Nanobody design against a PemK/MazF family toxin

The target is a type II toxin-antitoxin system PemK/MazF family toxin from Synergistes jonesii.

Target sequence: MSPGDVCFGYFLQEEGEFFDKRPFLVLIAEPERVFAAKITTSPIRAYWGVRLNAGKQALSDGALQKESFINLSRVQWVRRSDIIRKIGTLKEDIYQSVLEKYKGL

Starting nanobody (numbered sequentially, not by an antibody scheme): QVQLVESGGGLVQAGGSLRLSCAASRRVLNAPAMAWFRQAPGKEREFVAKIRWLDDATTYGDSVKGRFTISRDNAEYLVYLQMDSLKPEDTAVYYCAAIVGIPSSTRPEDYKYWGQGTQVTVSS

Folding the sequences together gives this model.
């Protein structure tokens, strides 16, 4: 797993304090863990959110089934053992714009 | 459930050094940044240092800049505060804290998770 990968796996659900299976964007990859941002199909306020078109438009590899949103207010460390699979990879320009937005928060 | 546990506090002579550690539970791992605050008797909590997970960007309080270094472990969920050139005015309870939401804040009221604190005493 590398920075910019979109993965599916266990992600802590803040409200219930339980893990939920869902997509997320890898921001940092370390040997045993990744730092990741939640991806959802529900619209997010523009301040926190980055919209991803359905299909192949946002990805250099893979495809999204639905319009999706990266929620930069919901980030966490994820153990590599909690990653089920890779969905695809963000196009480089989109990934860099996400990083720049996150750094500005 | 949610736990931040500080360690490494103690008594040290002025000019000496200490290294504090903060162990974070898995639930606190949803915080974009970790910070150290301190509180001397009769004073408000004071921001000491902050580190952002994304890029290890660091911020320091003016009173500790150049003397303290915040860092993190690459494999464990640990954050460190290396305190060098300690002064009697550094005497305080040091708290590890985690912010959820806006990672740029240094205000104590914006931090959601707190440890119990560790005492640092610097004698002259």
């Amino acid at each position: 797993m590398s920075p910019g990968d979109v993965c599916f796996g266990y992600f802590l659900q803040e409200e219930g304090e339980f893990f939920d299976k869902r997509p997320f964007l890898v921001l940092i990859a370390e040997p045993e863990r990744v730092f990741a941002a939640k991806i959802t199909t529900s619209p997010i306020r523009a301040y926190w959110g980055v919209r991803l078109n359905a299909g192949k438009q946002a990805l250099s590899d893979g495809a999204l089934q639905k319009e999706s949103f990266i929620n930069l207010s919901r980030v966490q460390w994820v153990r590599r053992s909690d990653i089920i699979r890779k969905i695809g990879t963000l196009k480089e320009d989109i990934y860099q714009s996400v990083l720049e937005k996150y750094k500005g928060l | 459930q949610v736990q931040l546990v500080e360690s490494g506090g103690g008594l040290v002579q002025a000019g000496g050094s200490l290294r504090l550690s903060c162990a974070a539970s898995r639930r606190v791992l949803n915080a974009p940044a970790m910070a150290w605050f301190r509180q001397a008797p009769g004073k408000e909590r004071e921001f000491v240092a902050k580190i952002r997970w994304l890029d290890d960007a660091t911020t320091y309080g003016d009173s500790v800049k150049g003397r303290f270094t915040i860092s993190r472990d690459n494999a464990e969920y640990l954050v460190y505060l290396q305190m060098d050139s300690l002064k009697p005015e550094d005497t305080a309870v040091y708290y590890c804290a985690a912010i959820v939401g806006i990672p740029s804040s240094t205000r104590p009221e914006d931090y959601k998770y707190w440890g119990q604190g560790t005492q640092v005493t610097v004698s002259s």

Nothing here was measured in a laboratory: all structures and binding effects are computational predictions.

Q: The starting binder is the first template, meaning the best design so far. What does V28A/L29S in its CDR1 do?

A: Predicted affinity rises, and both changes enter the template. Binder position 28 has no steady contact either way, and Ser29 loses the backbone hydrogen bond that Leu29 made with target Trp77. Binder Asn30 now bonds to that backbone and rests against target Gln76, while binder Arg27 bonds to the backbone of target Gly16. The smaller side chains may let the loop settle differently, though neither can be credited alone.

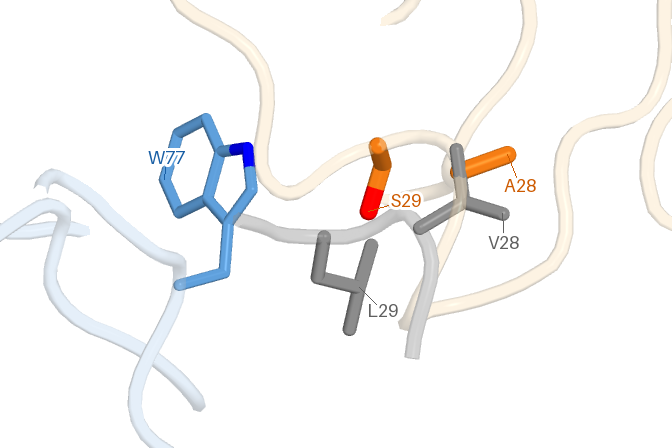
V28A/L29S near target Trp77, with old side chains in gray, new ones in orange and target residues in blue. Dashes in these pictures mark polar contacts in a single prediction; the description keeps to bonds found in a majority of the models.

Q: How does S29L/N30S, in the same loop, compare?

A: It underperforms in silico and is dropped. The binder's Leu29 lies against target Trp77, but Ser30 only grazes target Val75 and Gln76, without Asn30's hydrogen bond. The added nonpolar contact apparently does not make up for that loss.

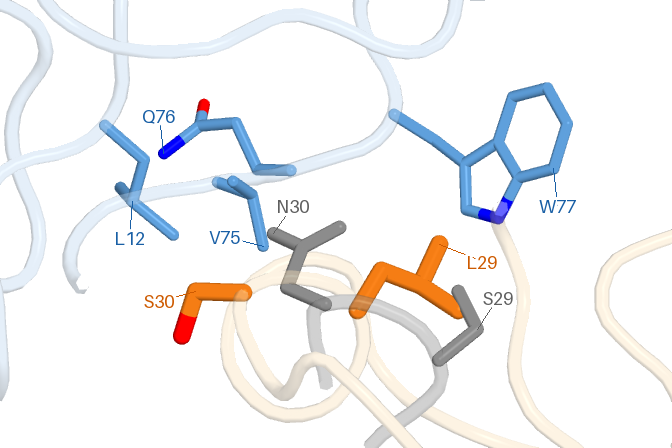
S29L/N30S with target Leu12, Val75, Gln76 and Trp77.

Q: What happens with N30T/L54F, spanning CDR1 and CDR2?

A: Predicted affinity falls, so the template stands. Binder Thr30 touches target Leu12 and Gln76 but lacks the bond to Trp77. Binder Phe54 keeps leucine's contacts with target Leu99, Tyr102 and Lys103 and adds Ile28 and Phe35, yet nearby binder Arg52 loses its hold on Lys103. Either lost hydrogen bond could outweigh the wider packing.

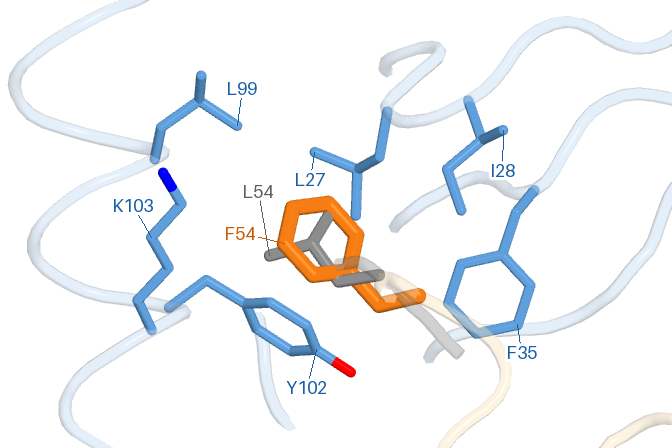
L54F among target Leu27, Ile28, Phe35, Leu99, Tyr102 and Lys103.

Q: And D55E/I102S, in CDR2 and CDR3?

A: This pair underperforms by a wide margin in silico and is discarded. In the template, binder Asp55 just brushes target Lys103, and binder Ile102 does the same with target Tyr47 and Trp48. The variant cannot be placed reliably on the target, so there are no new contacts to interpret.

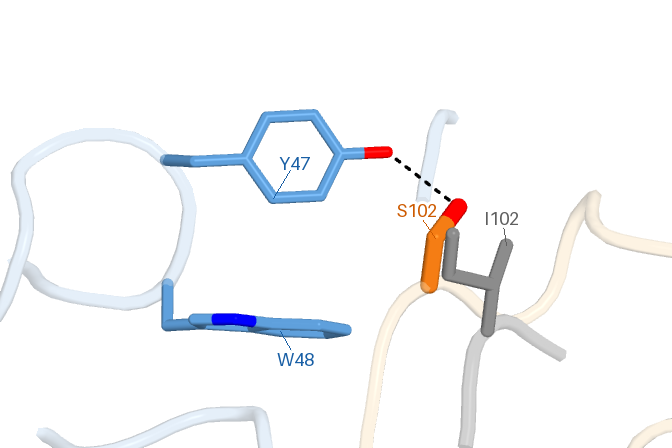
I102S beside target Tyr47 and Trp48.

Q: What does D55E do by itself?

A: Predicted affinity holds about level, and the change is not kept. The longer Glu55 forms a salt bridge with target Lys103, and binder Arg52 gains bonds to the backbone of target Tyr102 and Leu105. Other contacts disappear, including binder Arg27's bond to target Gly16. This neutral result points to I102S as the likely problem in the previous trial, perhaps because small, polar serine suits an aromatic surface poorly.

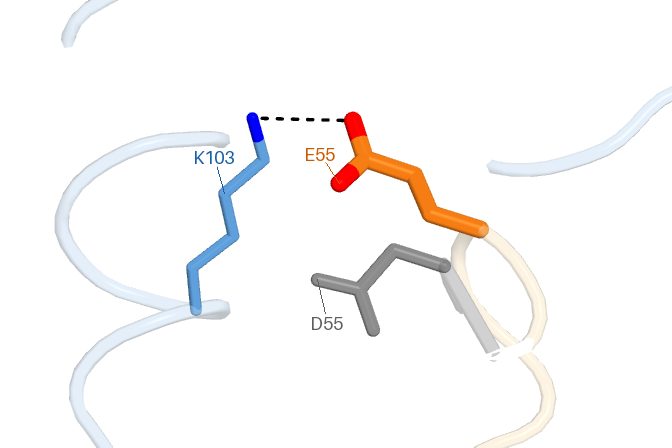
D55E beside target Lys103.

Q: How does L54M in CDR2 fare?

A: Predicted affinity falls sharply, and leucine stays. Binder Leu54 nestles against target Leu99, Tyr102 and Lys103 in a helix, whereas the methionine variant has no dependable modelled position. Both side chains are hydrophobic, so leucine's compact, branched shape may be what matters.

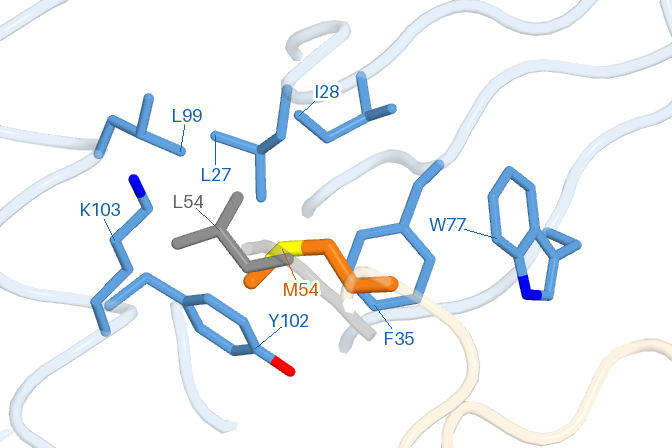
L54M with target Ile28, Phe35, Leu99, Tyr102 and Lys103.

Q: What about S29L alone, restoring the original CDR1 leucine?

A: It underperforms the template in silico and is set aside. Binder Leu29 covers target Gln76 and Trp77, where serine made only slight contact, but binder Asn30 loses its interactions with both. Leucine seems to displace its neighbour, which suggests that L29S contributed to the first trial's gain.

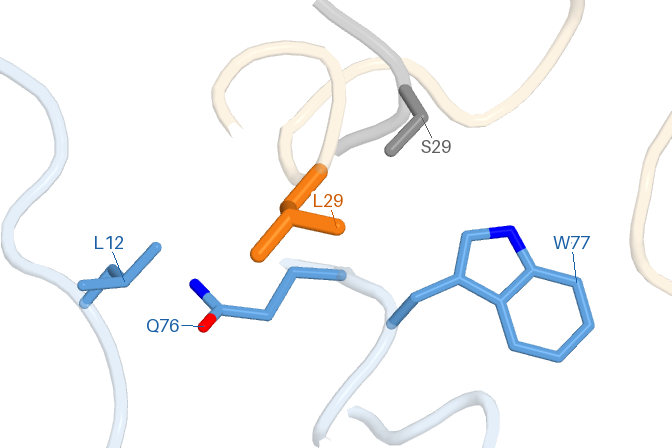
S29L near target Leu12, Gln76 and Trp77, with the old binder laid onto the new pose.

Q: What comes of N30R/I102L, in CDR1 and CDR3?

A: Predicted affinity falls, and neither change is adopted. Binder Arg30 reaches much further than asparagine, touching target Leu12 and Phe19, hydrogen bonding to Gln76 and Trp77, and forming a salt bridge with Asp82. Binder Leu102 settles against target Trp48, Ser73 and Leu105. Binder Arg27 and Pro103 do lose their links to target Gly16 and Trp48, respectively, but the contacts do not readily explain the decline.

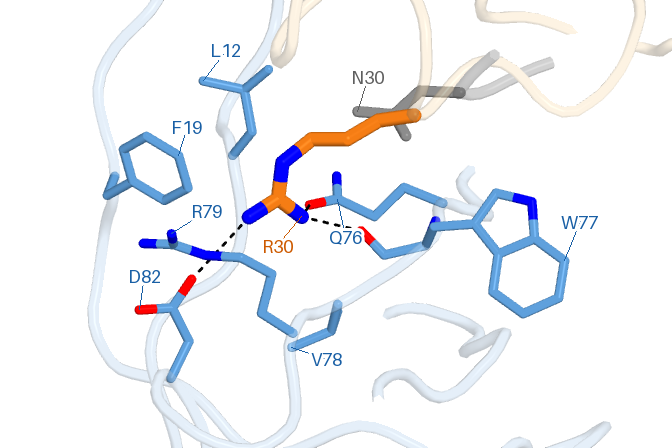
N30R with target Leu12, Phe19, Gln76, Trp77 and Asp82.

Q: Does W53Y, exchanging one CDR2 aromatic for another, make a difference?

A: The variant underperforms in silico, so tryptophan remains. Binder Trp53 spans target Phe35 and Trp77, both on strands, while tyrosine reaches only Phe35. Binder Asn30 also loses its bond to target Trp77. The larger double ring appears necessary to cover both aromatics.

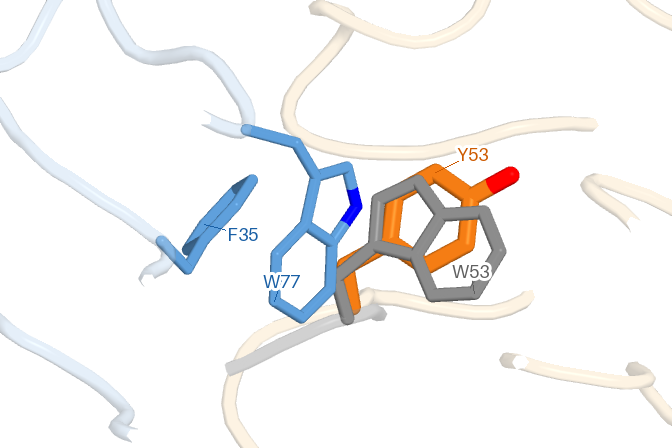
W53Y beside target Phe35 and Trp77.

Q: What is the effect of N30M/L54W, in CDR1 and CDR2?

A: Predicted affinity falls steeply, and the pair is rejected. No trustworthy arrangement of the complex emerges. Methionine lacks the polar amide of binder Asn30, and tryptophan may crowd the site that Leu54 fills beside target Leu99, Tyr102 and Lys103, but their effects cannot be separated.

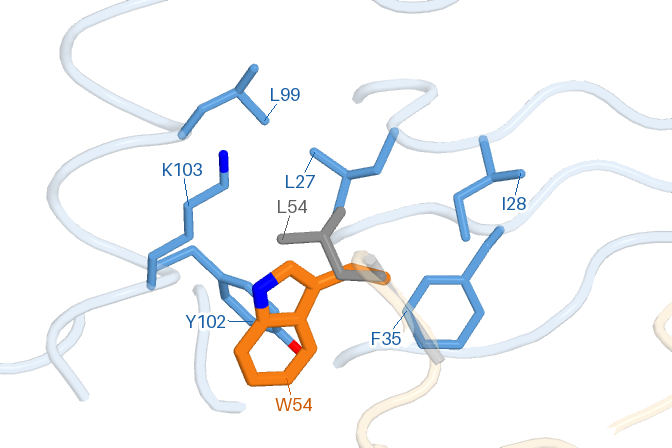
L54W near target Ile28, Phe35, Leu99, Tyr102 and Lys103, with the variant laid onto the earlier design's pose.

Q: How does D55Y in CDR2 turn out?

A: In silico it underperforms badly, and the template is unchanged. Binder Asp55 had only a glancing contact with target Lys103, yet the tyrosine variant cannot be positioned with confidence. Since glutamate was tolerated, this spot may need a negative charge near the lysine, or may lack room for a ring.

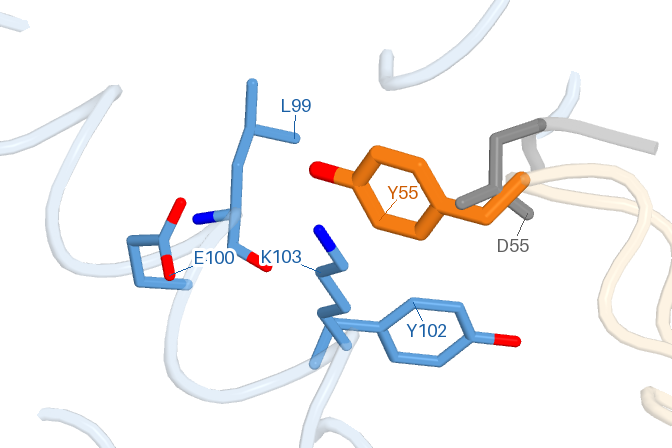
D55Y with target Leu99, Glu100, Tyr102 and Lys103.

Q: What does D55E/S104R, in CDR2 and CDR3, bring?

A: The pair outperforms the template in silico, and both changes are carried forward. Binder Glu55 again pairs with target Lys103, and binder Arg52 again gains bonds to the backbone of target Tyr102 and Leu105. Where Ser104 skimmed target Leu105, the binder's Arg104 lies against it and bonds to the backbone of target Gly104. As D55E alone was neutral, arginine probably supplies the gain, possibly with glutamate's help. Its long stem and hydrogen-bonding tip suit the exposed end of the target chain.

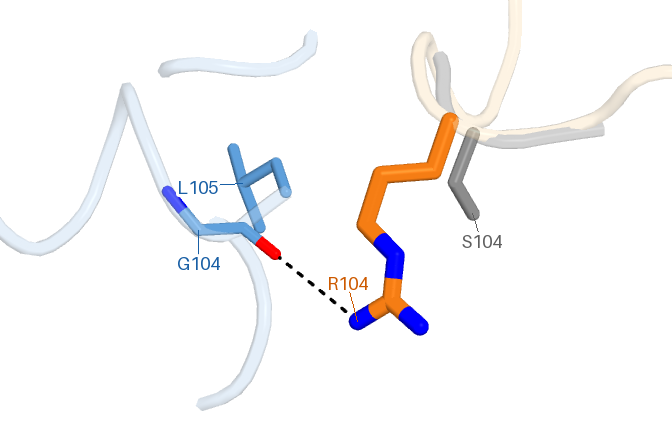
S104R beside target Gly104 and Leu105.

Q: What follows from P32A in CDR1?

A: Predicted affinity rises markedly, and Ala32 joins the template. Proline rested against target Val75, while alanine only lightly touches Phe35, Val75 and Tyr102. Elsewhere, binder Ser29 now bonds backbone to backbone with target Trp77, and binder Ile102 gains contact with target Ser73 and Leu105. Some interactions go, including binder Arg26's salt bridge with target Asp82. Removing proline's rigid ring may let the whole binder seat better.

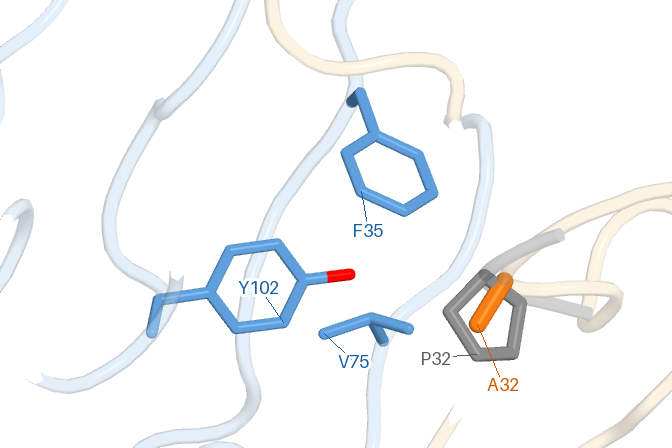
P32A with target Phe35, Val75 and Tyr102.

Q: How does R27Y, also in CDR1, compare?

A: Predicted affinity is essentially unchanged, and arginine is retained. Neither side chain holds a steady contact with the target in this template, which probably explains the tolerance. Binder Lys112 loses its close packing with target Glu15, at no evident cost.

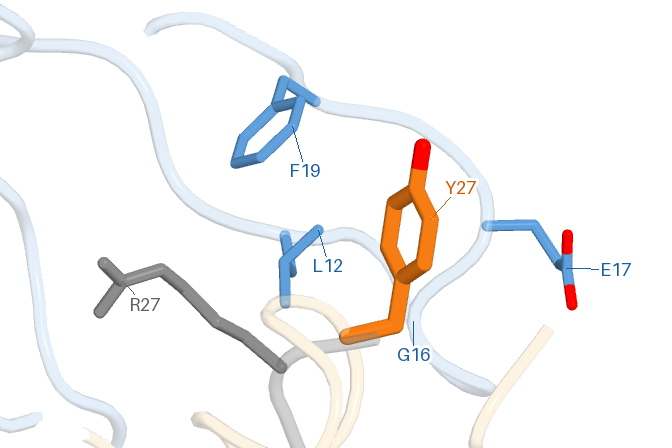
R27Y near target Leu12, Gly16, Glu17 and Phe19, with the old binder laid onto the new pose.

Q: What happens when R52K/R104W replaces arginines in CDR2 and CDR3?

A: The variant heavily underperforms in silico and is abandoned, with no reliable modelled complex. In the template, binder Arg52 bonds to the backbone of target Tyr102, Lys103 and Leu105. Binder Arg104 now bonds to target Tyr47 and lies along Leu105. Lysine keeps the charge but lacks arginine's broad hydrogen-bonding head, and tryptophan brings uncharged bulk. Either could be responsible.

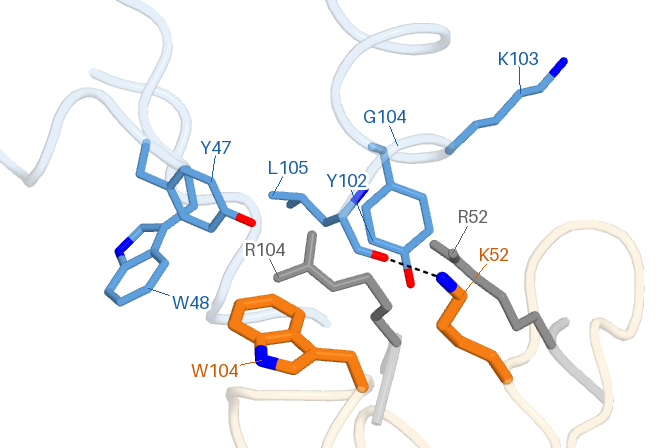
R52K/R104W with target Tyr47, Trp48, Tyr102, Lys103, Gly104 and Leu105.

Q: And A31I/R104I, in CDR1 and CDR3?

A: Predicted affinity falls a long way, so neither is kept. Binder Ile31 has only marginal contact with target Phe35, just as alanine did. Binder Ile104 loses the hydrogen bond to target Tyr47 and scarcely reaches Leu105, which neighbouring binder Pro103 also releases. The visible losses cluster around position 104, though a cost from A31I cannot be excluded.

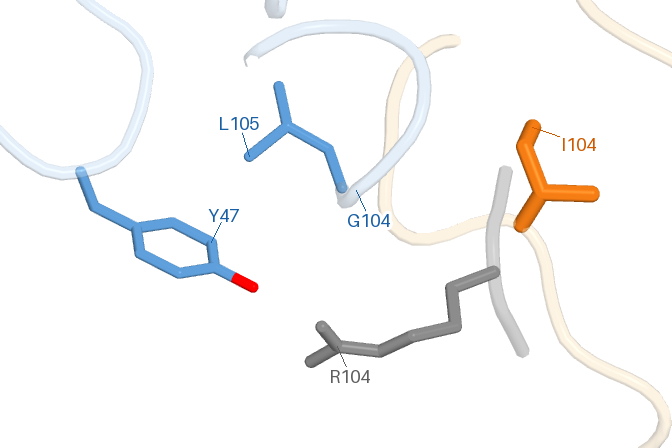
R104I beside target Tyr47, Gly104 and Leu105.

Q: What does I102W do in CDR3?

A: It underperforms severely in silico, and isoleucine stays. Binder Ile102 fits among target Trp48, Ser73 and Leu105. Tryptophan lies against target Tyr47 and Trp48 but gives up the other two, and binder Lys112 loses its salt bridge with target Glu15. The large ring may shift the loop, at a cost that scattered new contacts do not repay.

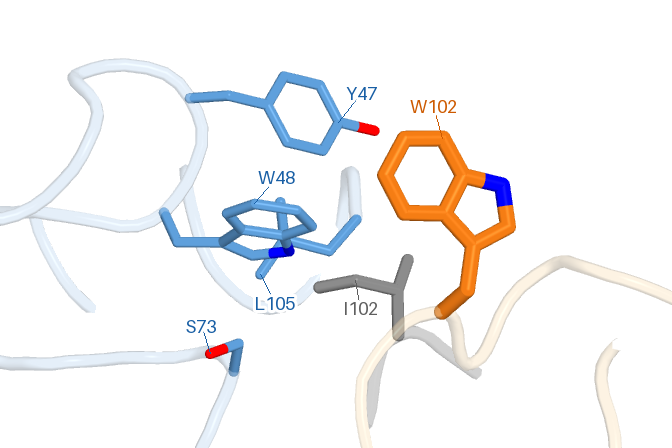
I102W with target Tyr47, Trp48, Ser73 and Leu105.

Q: What about I102L at the same position?

A: Predicted affinity hardly moves, and the template keeps isoleucine. Binder Leu102 preserves the contacts with target Trp48, Ser73 and Leu105 and adds Tyr47. A medium-sized aliphatic side chain of either shape seems to fit. This also hints that N30R caused the decline with N30R/I102L, although that trial used an earlier template.

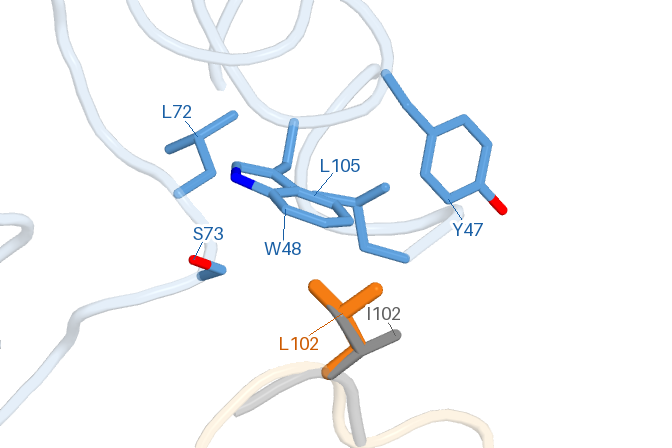
I102L with target Tyr47, Trp48, Leu72, Ser73 and Leu105.

Q: How does R104I/K112D, both in CDR3, fare?

A: Predicted affinity falls drastically, and the pair is not taken up. The model finds no convincing placement for it. Isoleucine cannot make binder Arg104's side-chain bond to target Tyr47, and aspartate replaces binder Lys112, the salt-bridge partner of target Glu15, with a like charge. Both are plausible causes, and neither is isolated.

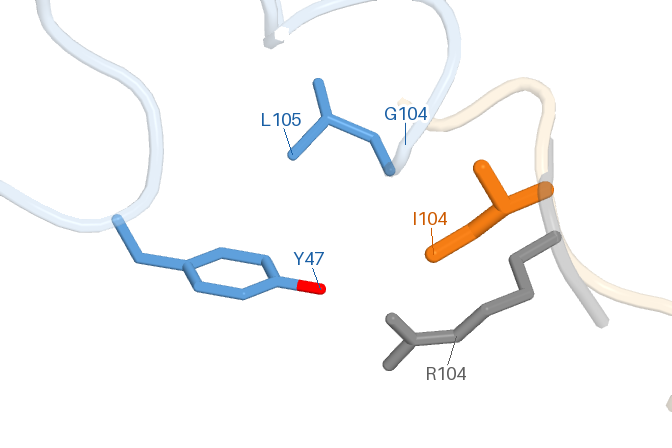
R104I near target Tyr47, Gly104 and Leu105.

The best design overall carries V28A/L29S/P32A/D55E/S104R. It far outperforms the starting nanobody in silico, and its interface is predicted with confidence.

Final sequence: QVQLVESGGGLVQAGGSLRLSCAASRRASNAAAMAWFRQAPGKEREFVAKIRWLEDATTYGDSVKGRFTISRDNAEYLVYLQMDSLKPEDTAVYYCAAIVGIPRSTRPEDYKYWGQGTQVTVSS

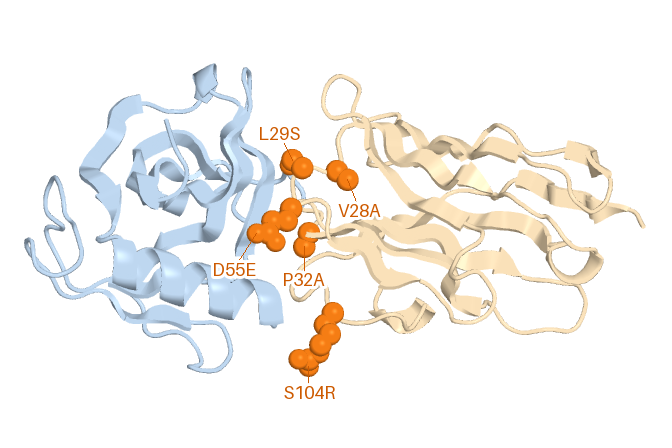
The final complex, with the target in pale blue, the binder in pale orange and side chains that differ from the start as orange spheres.

The predictions favor a CDR2 closely fitted to the target's strands and last helix. Binder Trp53 covers target Phe35 and Trp77, and binder Leu54 sits among target Ile28, Leu99, Tyr102 and Lys103. Beside them, binder Arg52 bonds to the backbone at the target's end, and an acidic residue at binder position 55 faces target Lys103.

In CDR3, they favor isoleucine or leucine at 102, against target Trp48, Ser73 and Leu105, and arginine at 104, reaching target Tyr47 and Leu105. Binder Pro103 also meets target Leu105, and binder Lys112 pairs with target Glu15. In CDR1, they favor small residues, Ser29 and Ala32, with the backbone bonding to target Trp77, and no replacement for Asn30 comes out ahead. Binder framework residues Arg72, Asn74 and Tyr77 engage target Glu30 and Arg33, but were never varied.

The predictions argue against leucine at binder position 29, proline at 32, tyrosine at 53 or 55, methionine at 54 and tryptophan at 102. Less directly, since other changes came with them, they discourage aromatics at 54, serine at 102, and loss of Arg52, Arg104 or Lys112. Throughout, they favor side chains that fit while preserving their neighbours' interactions over ones that simply touch more of the target.